Designing a helical minibinder against a Cryptosporidium ATP synthase delta subunit

The site on this putative ATP synthase F1 delta subunit posed a problem of covering nonpolar surface. Leucines, isoleucines and a phenylalanine lay among charged side chains and exposed backbone, and a 65-residue binder had to accommodate both kinds of chemistry.

Target sequence: MFYCRNLVSGSLKYRLRYLLNQDININQSGELFIEDKYAHALFKIGKKGNELEILCEDLKFASDFIDGNKKLKQIFVTPGIPLTTKMELYNDLIQNMDLKSNTSKRFLQIIAQNQKIQHINKIYKSFMNAIERLNMINLCIVSSCKDLNDNQKQKLESLLKSLSNNIKIEYKVDPRLLGGIMIQVGELMLDLSALSIIEQIKNFITYN

Starting binder: MSKEEKRAPFNLLLVAAGITAEQLGGEKAKELLDAVEEAIDEYKKDEELREEAKEIIEETREILS

A model of the two together, with the target as the first chain:
């Protein structure tokens, strides 16, 4: 039946799963700068390994260390220095940076091998943009007319976290709500208010 | 897909209905829970899901009593 196929894509089940478990459209732009490609690759690795915070700290340290050294920047762009000599310098610097993650060390070594270390600040900024976008997508705002008690919050947090591993939940009180809750995740607004909840349940039953 | 992943959206709806009933209280809460139970009784594709939903409804009724 034509009707079932098209309407299933819009069901509550698929909308929640799509939105809360959203994969990597976070760093999509029409421009493919080399800095964006490196940042995107590191973001995927860091997200899969659950070490984005450590990578962020390490990249900030490395960016500040390299940008704070004007002579080092001049070496990056000087055409007369052999690649082997530059690589020896880069490897010594990376070993001395006291980075917390081996992923950060390997990433910097790859950037250096490809002679892109001078772009480290732009790579860091693109990486931070990807993290910021992820945080906005993973932010879940739960609005209700009254403060929710601890039992109600525990039930909601258990369910919402089962839908996505990296969800941050914030609660708001909106006295204009007559009853029930409203859940906002990114641009998705779920109306689970007293007026809507029965229809939402009936719609789930119809399409599942 | 795990059992919990398949049921989480439905369980979220039921928990939201329970919270709504607790906020409404009294006769309005009873009317809401009766309407939810009636809707669930029409769902015949998954008897296990229907029984779990009724357990959540019953827990909410006990909280309100």
């Amino acid at each position: 039946m034509f009707y079932c196929r098209n309407l299933v894509s819009g069901s509550l089940k698929y909308r929640l799963r799509y939105l809360l478990n959203q994969d990597i459209n976070i760093n999509q732009s029409g421009e493919l700068f080399i800095e964006d490609k490196y940042a995107h690759a590191l973001f995927k690795i860091g997200k899969k390994g659950n070490e984005l915070e450590i990578l962020c700290e390490d990249l900030k340290f490395a960016s500040d260390f390299i940008d704070g050294n004007k002579k080092l920047k001049q070496i990056f762009v000087t055409p007369g220095i052999p690649l082997t000599t530059k690589m020896e310098l880069y490897n010594d610097l990376i070993q001395n940076m006291d980075l917390k993650s081996n992923t950060s060390k390997r990433f910097l070594q790859i950037i250096a091998q490809n002679q892109k270390i001078q772009h480290i600040n732009k790579i860091y900024k693109s990486f931070m943009n990807a993290i910021e976008r992820l945080n906005m997508i993973n932010l879940c705002i739960v609005s209700s007319c009254k403060d929710l008690n601890d039992n109600q919050k525990q039930k909601l947090e258990s369910l919402l976290k089962s839908l996505s591993n990296n969800i941050k939940i914030e609660y708001k009180v909106d006295p204009r709500l007559l009853g029930g809750i409203m859940i906002q995740v990114g641009e998705l607004m779920l109306d689970l208010s007293a007026l809507s909840i029965i229809e939402q349940i009936k719609n789930f039953i119809t399409y599942n | 897909m795990s059992k919990e992943e398949k049921r989480a959206p439905f369980n979220l709806l039921l928990v939201a209905a329970g919270i709504t009933a607790e906020q409404l209280g009294g006769e309005k809460a009873k009317e809401l829970l009766d309407a939810v139970e009636e809707a669930i009784d029409e769902y015949k594709k998954d008897e296990e899901l229907r029984e779990e939903a009724k357990e959540i409804i019953e827990e909410t009724r006990e909280i309100l009593s």

All structures were computed, and each binding outcome reflects a rating of the predicted interface rather than a measurement. Every round applied one binder mutation to the baseline, the best design up to that point.

Round 1. L13H was predicted to weaken binding greatly. In the binder's first helix, L13 had nestled among target L12, Q200, I201 and F204. Histidine reached target L192 but gave up I201 and F204, and its polar ring probably suited this largely nonpolar hollow poorly.

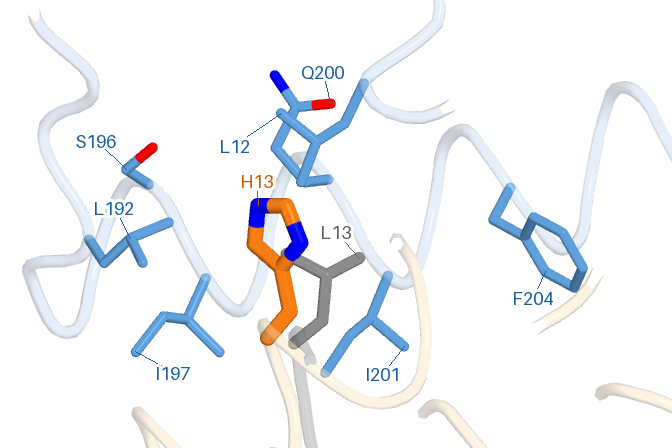
L13H beside target L12, L192, Q200, I201 and F204, with the old side chain gray, the new one orange and target residues blue. Here and below, any dashes link polar atoms that lie close in one sampled model; the text goes by what most predictions agree on, which may be fewer bonds.

Round 2. F10M performed about as well as the baseline in silico. Methionine rested against target F204, as phenylalanine had, suggesting that this first-helix position did not need an aromatic ring. The mutation was not kept.

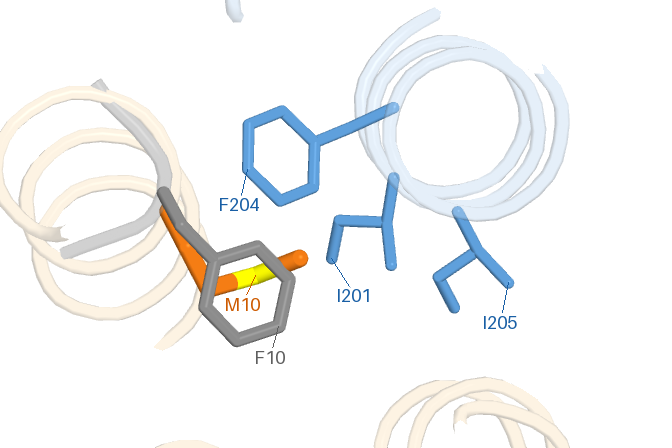
F10M near target I201, F204 and I205.

Round 3. A8L left predicted binding essentially unchanged and was set aside. Alanine in the first helix had touched target L163, and leucine added L159. Binder L13, however, lost target L12 and F204, which may have offset the extra coverage.

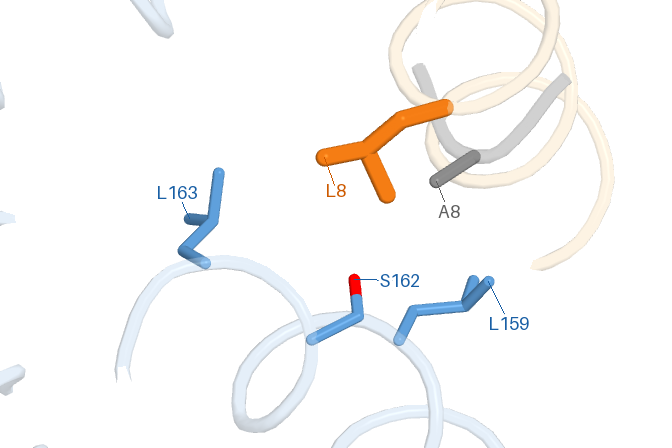
A8L with target L159, S162 and L163.

Round 4. F10Y underperformed in silico. Tyrosine still met target F204, but neighboring binder L13 no longer did. The added hydroxyl may have been costly to place against a nonpolar patch, where it could not easily replace its hydrogen bonds to water.

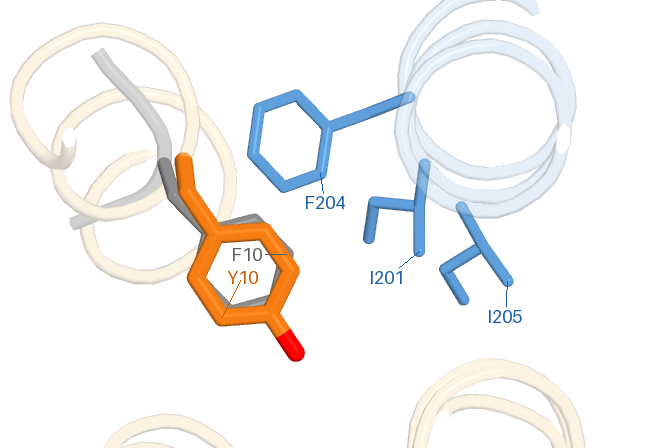
F10Y alongside target I201, F204 and I205.

Round 5. F10I made little difference to predicted binding and was not adopted. Isoleucine touched target I201 as well as F204, while other contacts came and went. Binder L13 again lost F204, so that loss alone was unlikely to explain the tyrosine result. Position 10 seemed to accept varied nonpolar shapes.

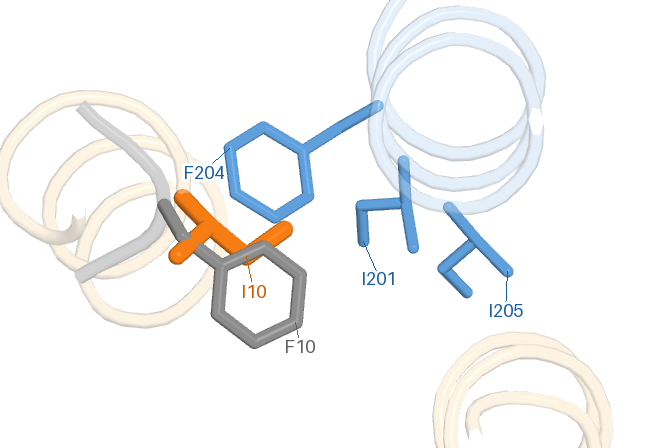
F10I and target I201, F204 and I205.

Round 6. L14Q was predicted to weaken binding severely. Binder L14, in the first helix, had only grazed target I201, yet the glutamine variant could not be placed on the target with confidence. So faint a contact did not explain the result. The polar amide may have disturbed the binder's own hydrophobic core.

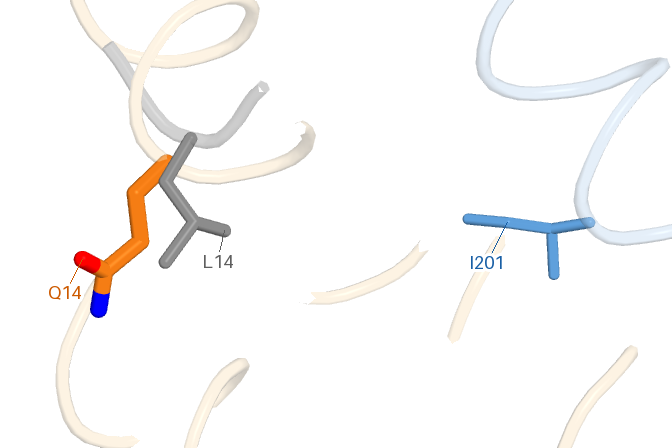
L14Q with target I201.

Round 7. E22I underperformed the baseline in silico. Toward the end of the first helix, glutamate had accepted a hydrogen bond from target Q152, which isoleucine could only brush. Binder Q23 also lost its backbone hydrogen bond to target K146. This edge of the site appeared to favor a polar partner.

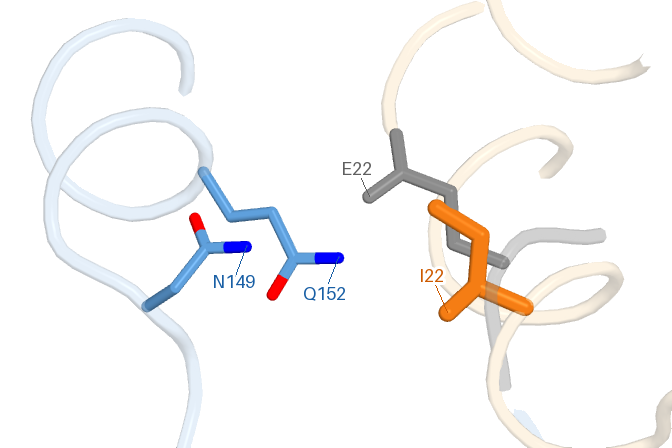
E22I near target N149 and Q152.

Round 8. I19M was predicted to weaken binding. Both side chains lay against target Q152 and L156, though binder V15, a helical turn away, lost target K155. The contacts offered little explanation, but the branched, less flexible isoleucine may have fitted more snugly.

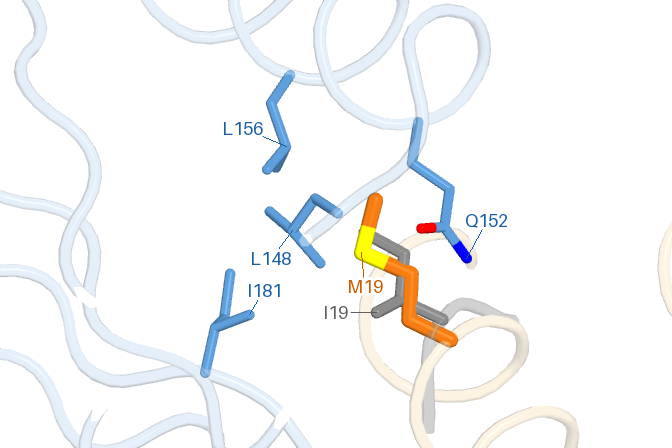
I19M among target L148, Q152, L156 and I181.

Round 9. L13F underperformed in silico. Phenylalanine kept target L12, Q200 and I201 and added L192, but lost F204, as histidine had. Because even a nonpolar ring fell short of leucine, shape probably mattered here along with hydrophobicity.

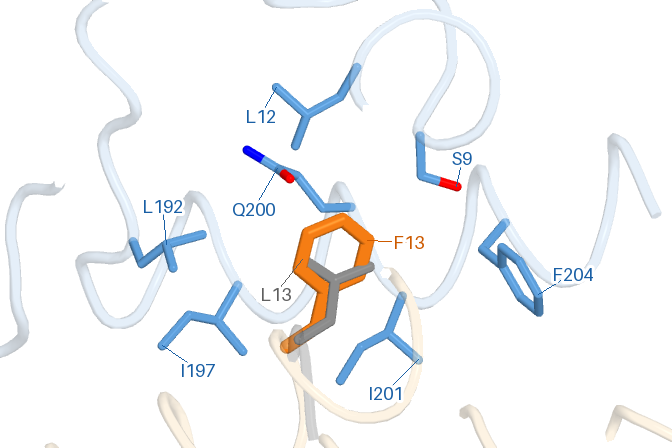
L13F surrounded by target L12, L192, Q200, I201 and F204.

Round 10. With E5Q, predicted binding stayed about level, and the baseline stood. Near the start of the first helix, glutamate had formed a salt bridge with target R17, whereas neutral glutamine merely skimmed target S162 and L163. The ion pair apparently contributed little, perhaps because water competed for both charges.

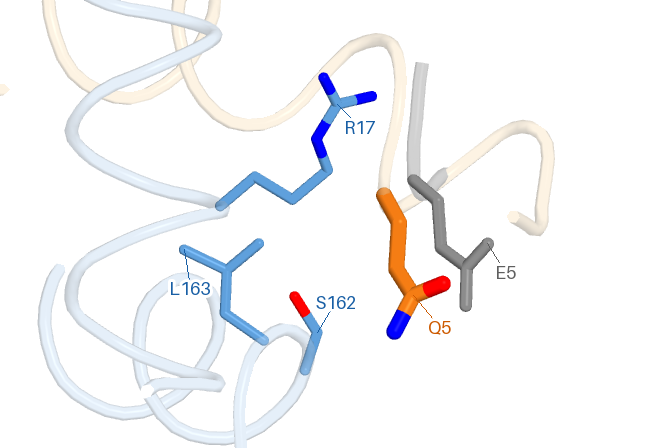
E5Q with target R17, S162 and L163.

Round 11. M1E matched the baseline in silico and was not retained. At the binder's N-terminus, methionine had scarcely reached target R17, while glutamate lay against it and formed salt bridges with both R17 and K13. Adding charge pairs at this end seemed to matter as little as removing them.

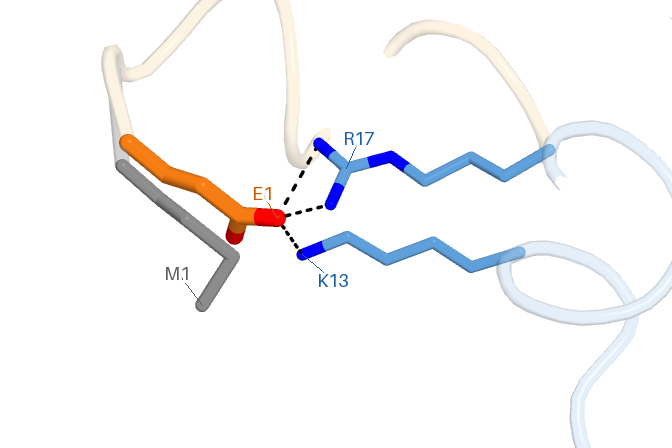
M1E beside target K13 and R17.

Round 12. L14M was predicted to strengthen binding greatly and became the new baseline. Like leucine, methionine made only glancing contact with target I201, and the one gain was a hydrogen bond from binder K45 to the backbone of target T206. These contacts hardly explained so large an effect. A flexible side chain that, unlike glutamine, stayed nonpolar may have helped the binder's helices settle together.

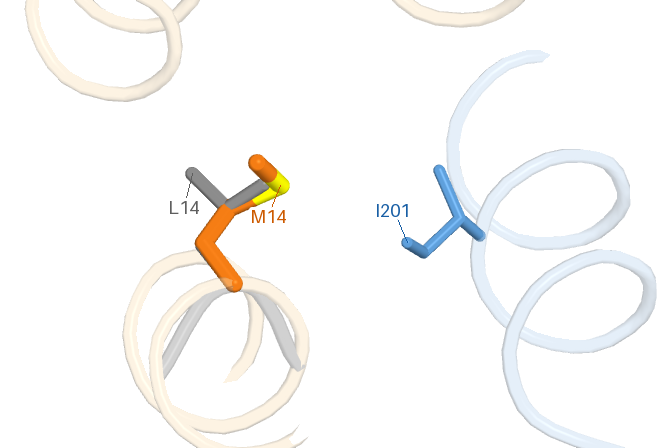
L14M next to target I201.

Round 13. L12H, made on the L14M baseline, underperformed by a wide margin in silico. Binder L12 had reached from the first helix to target L160, I183 and L192, whereas histidine touched only L159. The pose shifted, and binder A8 and N11 lost target L163 and L159, respectively. New hydrogen bonds from binder T20 and Q23 apparently could not make up for a lost hydrophobic anchor.

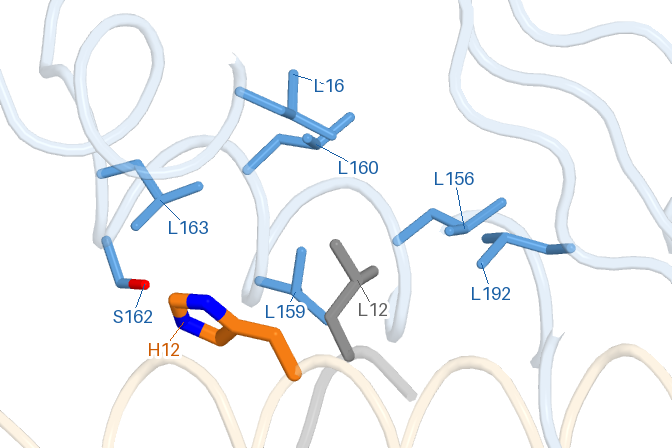
L12H with target L156, L159, L160, L163 and L192.

Round 14. F10M, now combined with L14M, again left predicted binding about the same and was not kept. Methionine preserved the contact with target F204. Binder K45 lost its hydrogen bond to target T206 at no evident net cost, arguing against that bond as the main source of the gain from L14M.

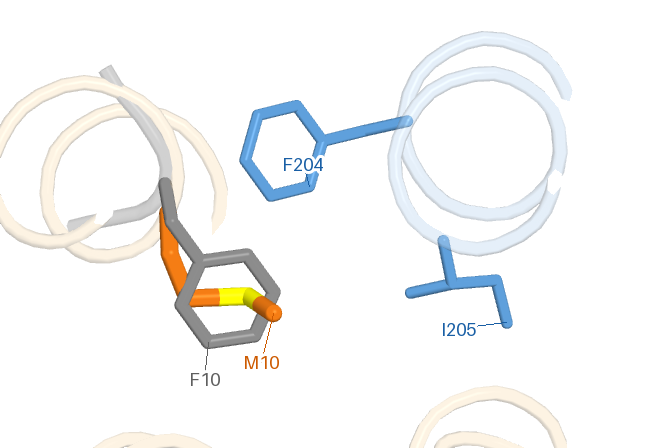
F10M beside target F204 and I205.

Round 15. L12M was predicted to weaken binding. Methionine held target L160 and picked up L159, but let go of I183 and L192, the same residues that histidine had lost along with L160. Nonpolar character probably limited the damage, while leucine's branched end seemed to fill the pocket better.

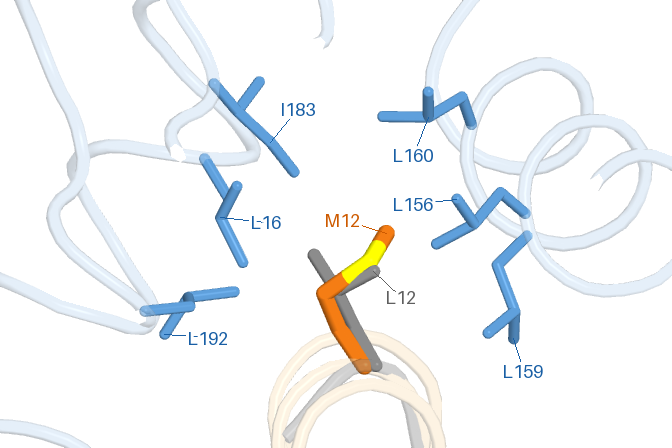
L12M among target L159, L160, I183 and L192.

Round 16. P9T outperformed the baseline in silico and was carried forward with L14M. Proline, early in the first helix, had touched target K13 and L163, while threonine leaned against F204 instead. Binder F10 gained target I205, and M14 made fuller contact with I201. Replacing proline restored a backbone NH and may have let the helix sit closer to this nonpolar stretch.

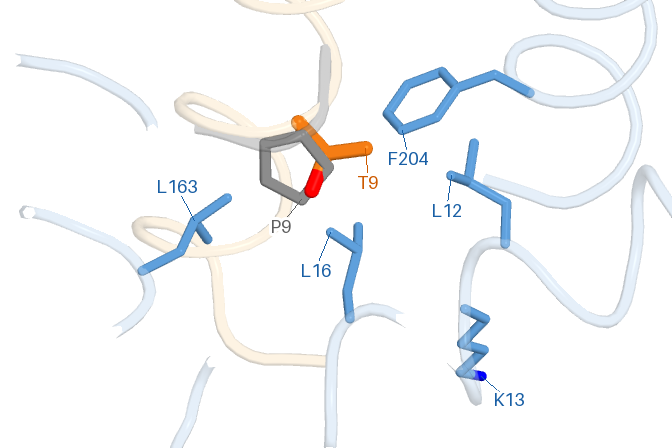
P9T with target K13, L163 and F204.

Round 17. I40V had no clear effect on predicted binding and was not adopted. In the binder's second helix, both isoleucine and the smaller valine lay just within reach of target I205. Binder M14 loosened from target I201, but the trimmed side chain appeared to be tolerated.

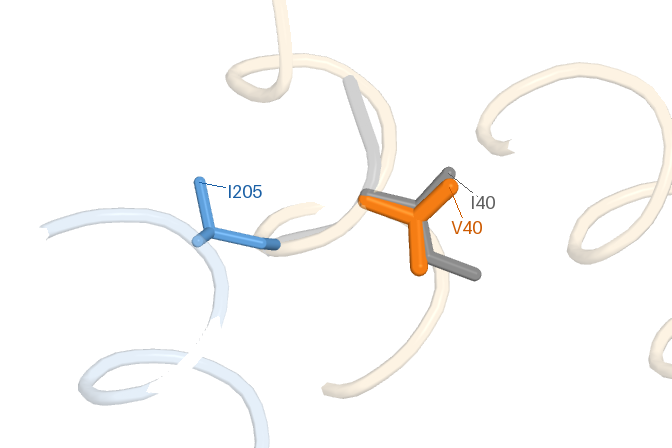
I40V near target I205.

Round 18. F10Y, made on the P9T/L14M baseline, was predicted to weaken binding sharply. Phenylalanine had spanned target F204 and I205, whereas tyrosine kept only F204. The penalty exceeded that in round 4, perhaps because the ring now fitted more closely and left less room for a hydroxyl.

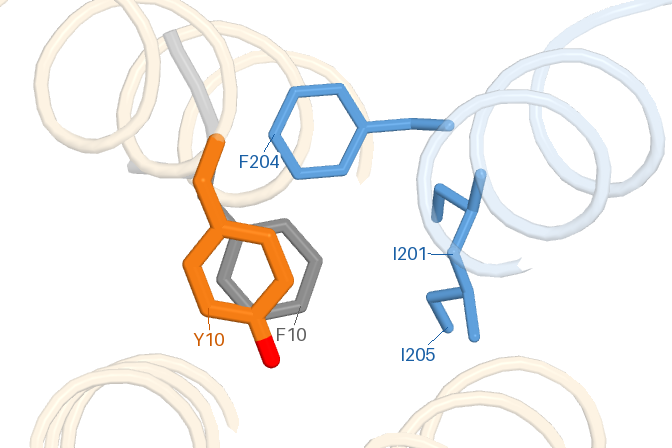
F10Y with target I201, F204 and I205.

The best design was P9T/L14M, which far outperformed the starting binder in silico and had a confidently predicted interface.

Final binder: MSKEEKRATFNLLMVAAGITAEQLGGEKAKELLDAVEEAIDEYKKDEELREEAKEIIEETREILS

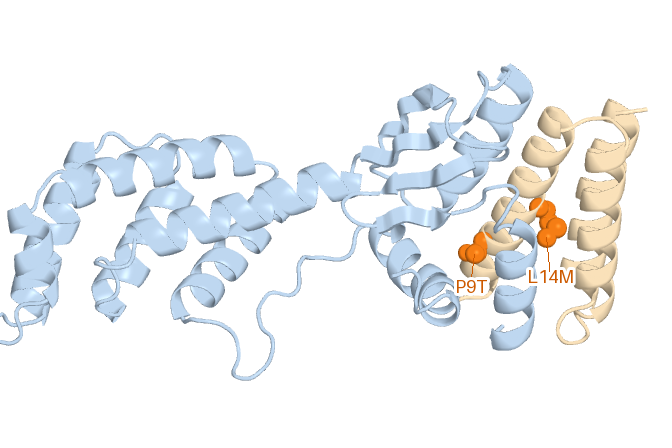
The final complex, with the target pale blue, the binder pale orange and the side chains that differ from the start as orange spheres.

Overall, the predictions favored a first helix with closely fitted nonpolar side chains. Binder position 12 preferred leucine against target L159, L160 and I183, position 13 preferred leucine against target Q200, I201 and F204, and position 19 preferred isoleucine beside target Q152 and L156. Position 10 accepted phenylalanine, methionine or isoleucine next to target F204. Methionine was favored at 14, threonine over proline at 9, and a hydrogen-bonding glutamate at 22, facing target Q152. Binder L32 and V36 extended the nonpolar face over target I198, although neither was varied.

The predictions argued against polar side chains at binder positions 12, 13 and 14, tyrosine at 10, a ring at 13, methionine at 12 or 19, and isoleucine at 22. Salt bridges near the binder's N-terminus made little computed difference. What the models favored was snug hydrophobic contact through the middle of the site, with a polar partner kept at the Q152 edge.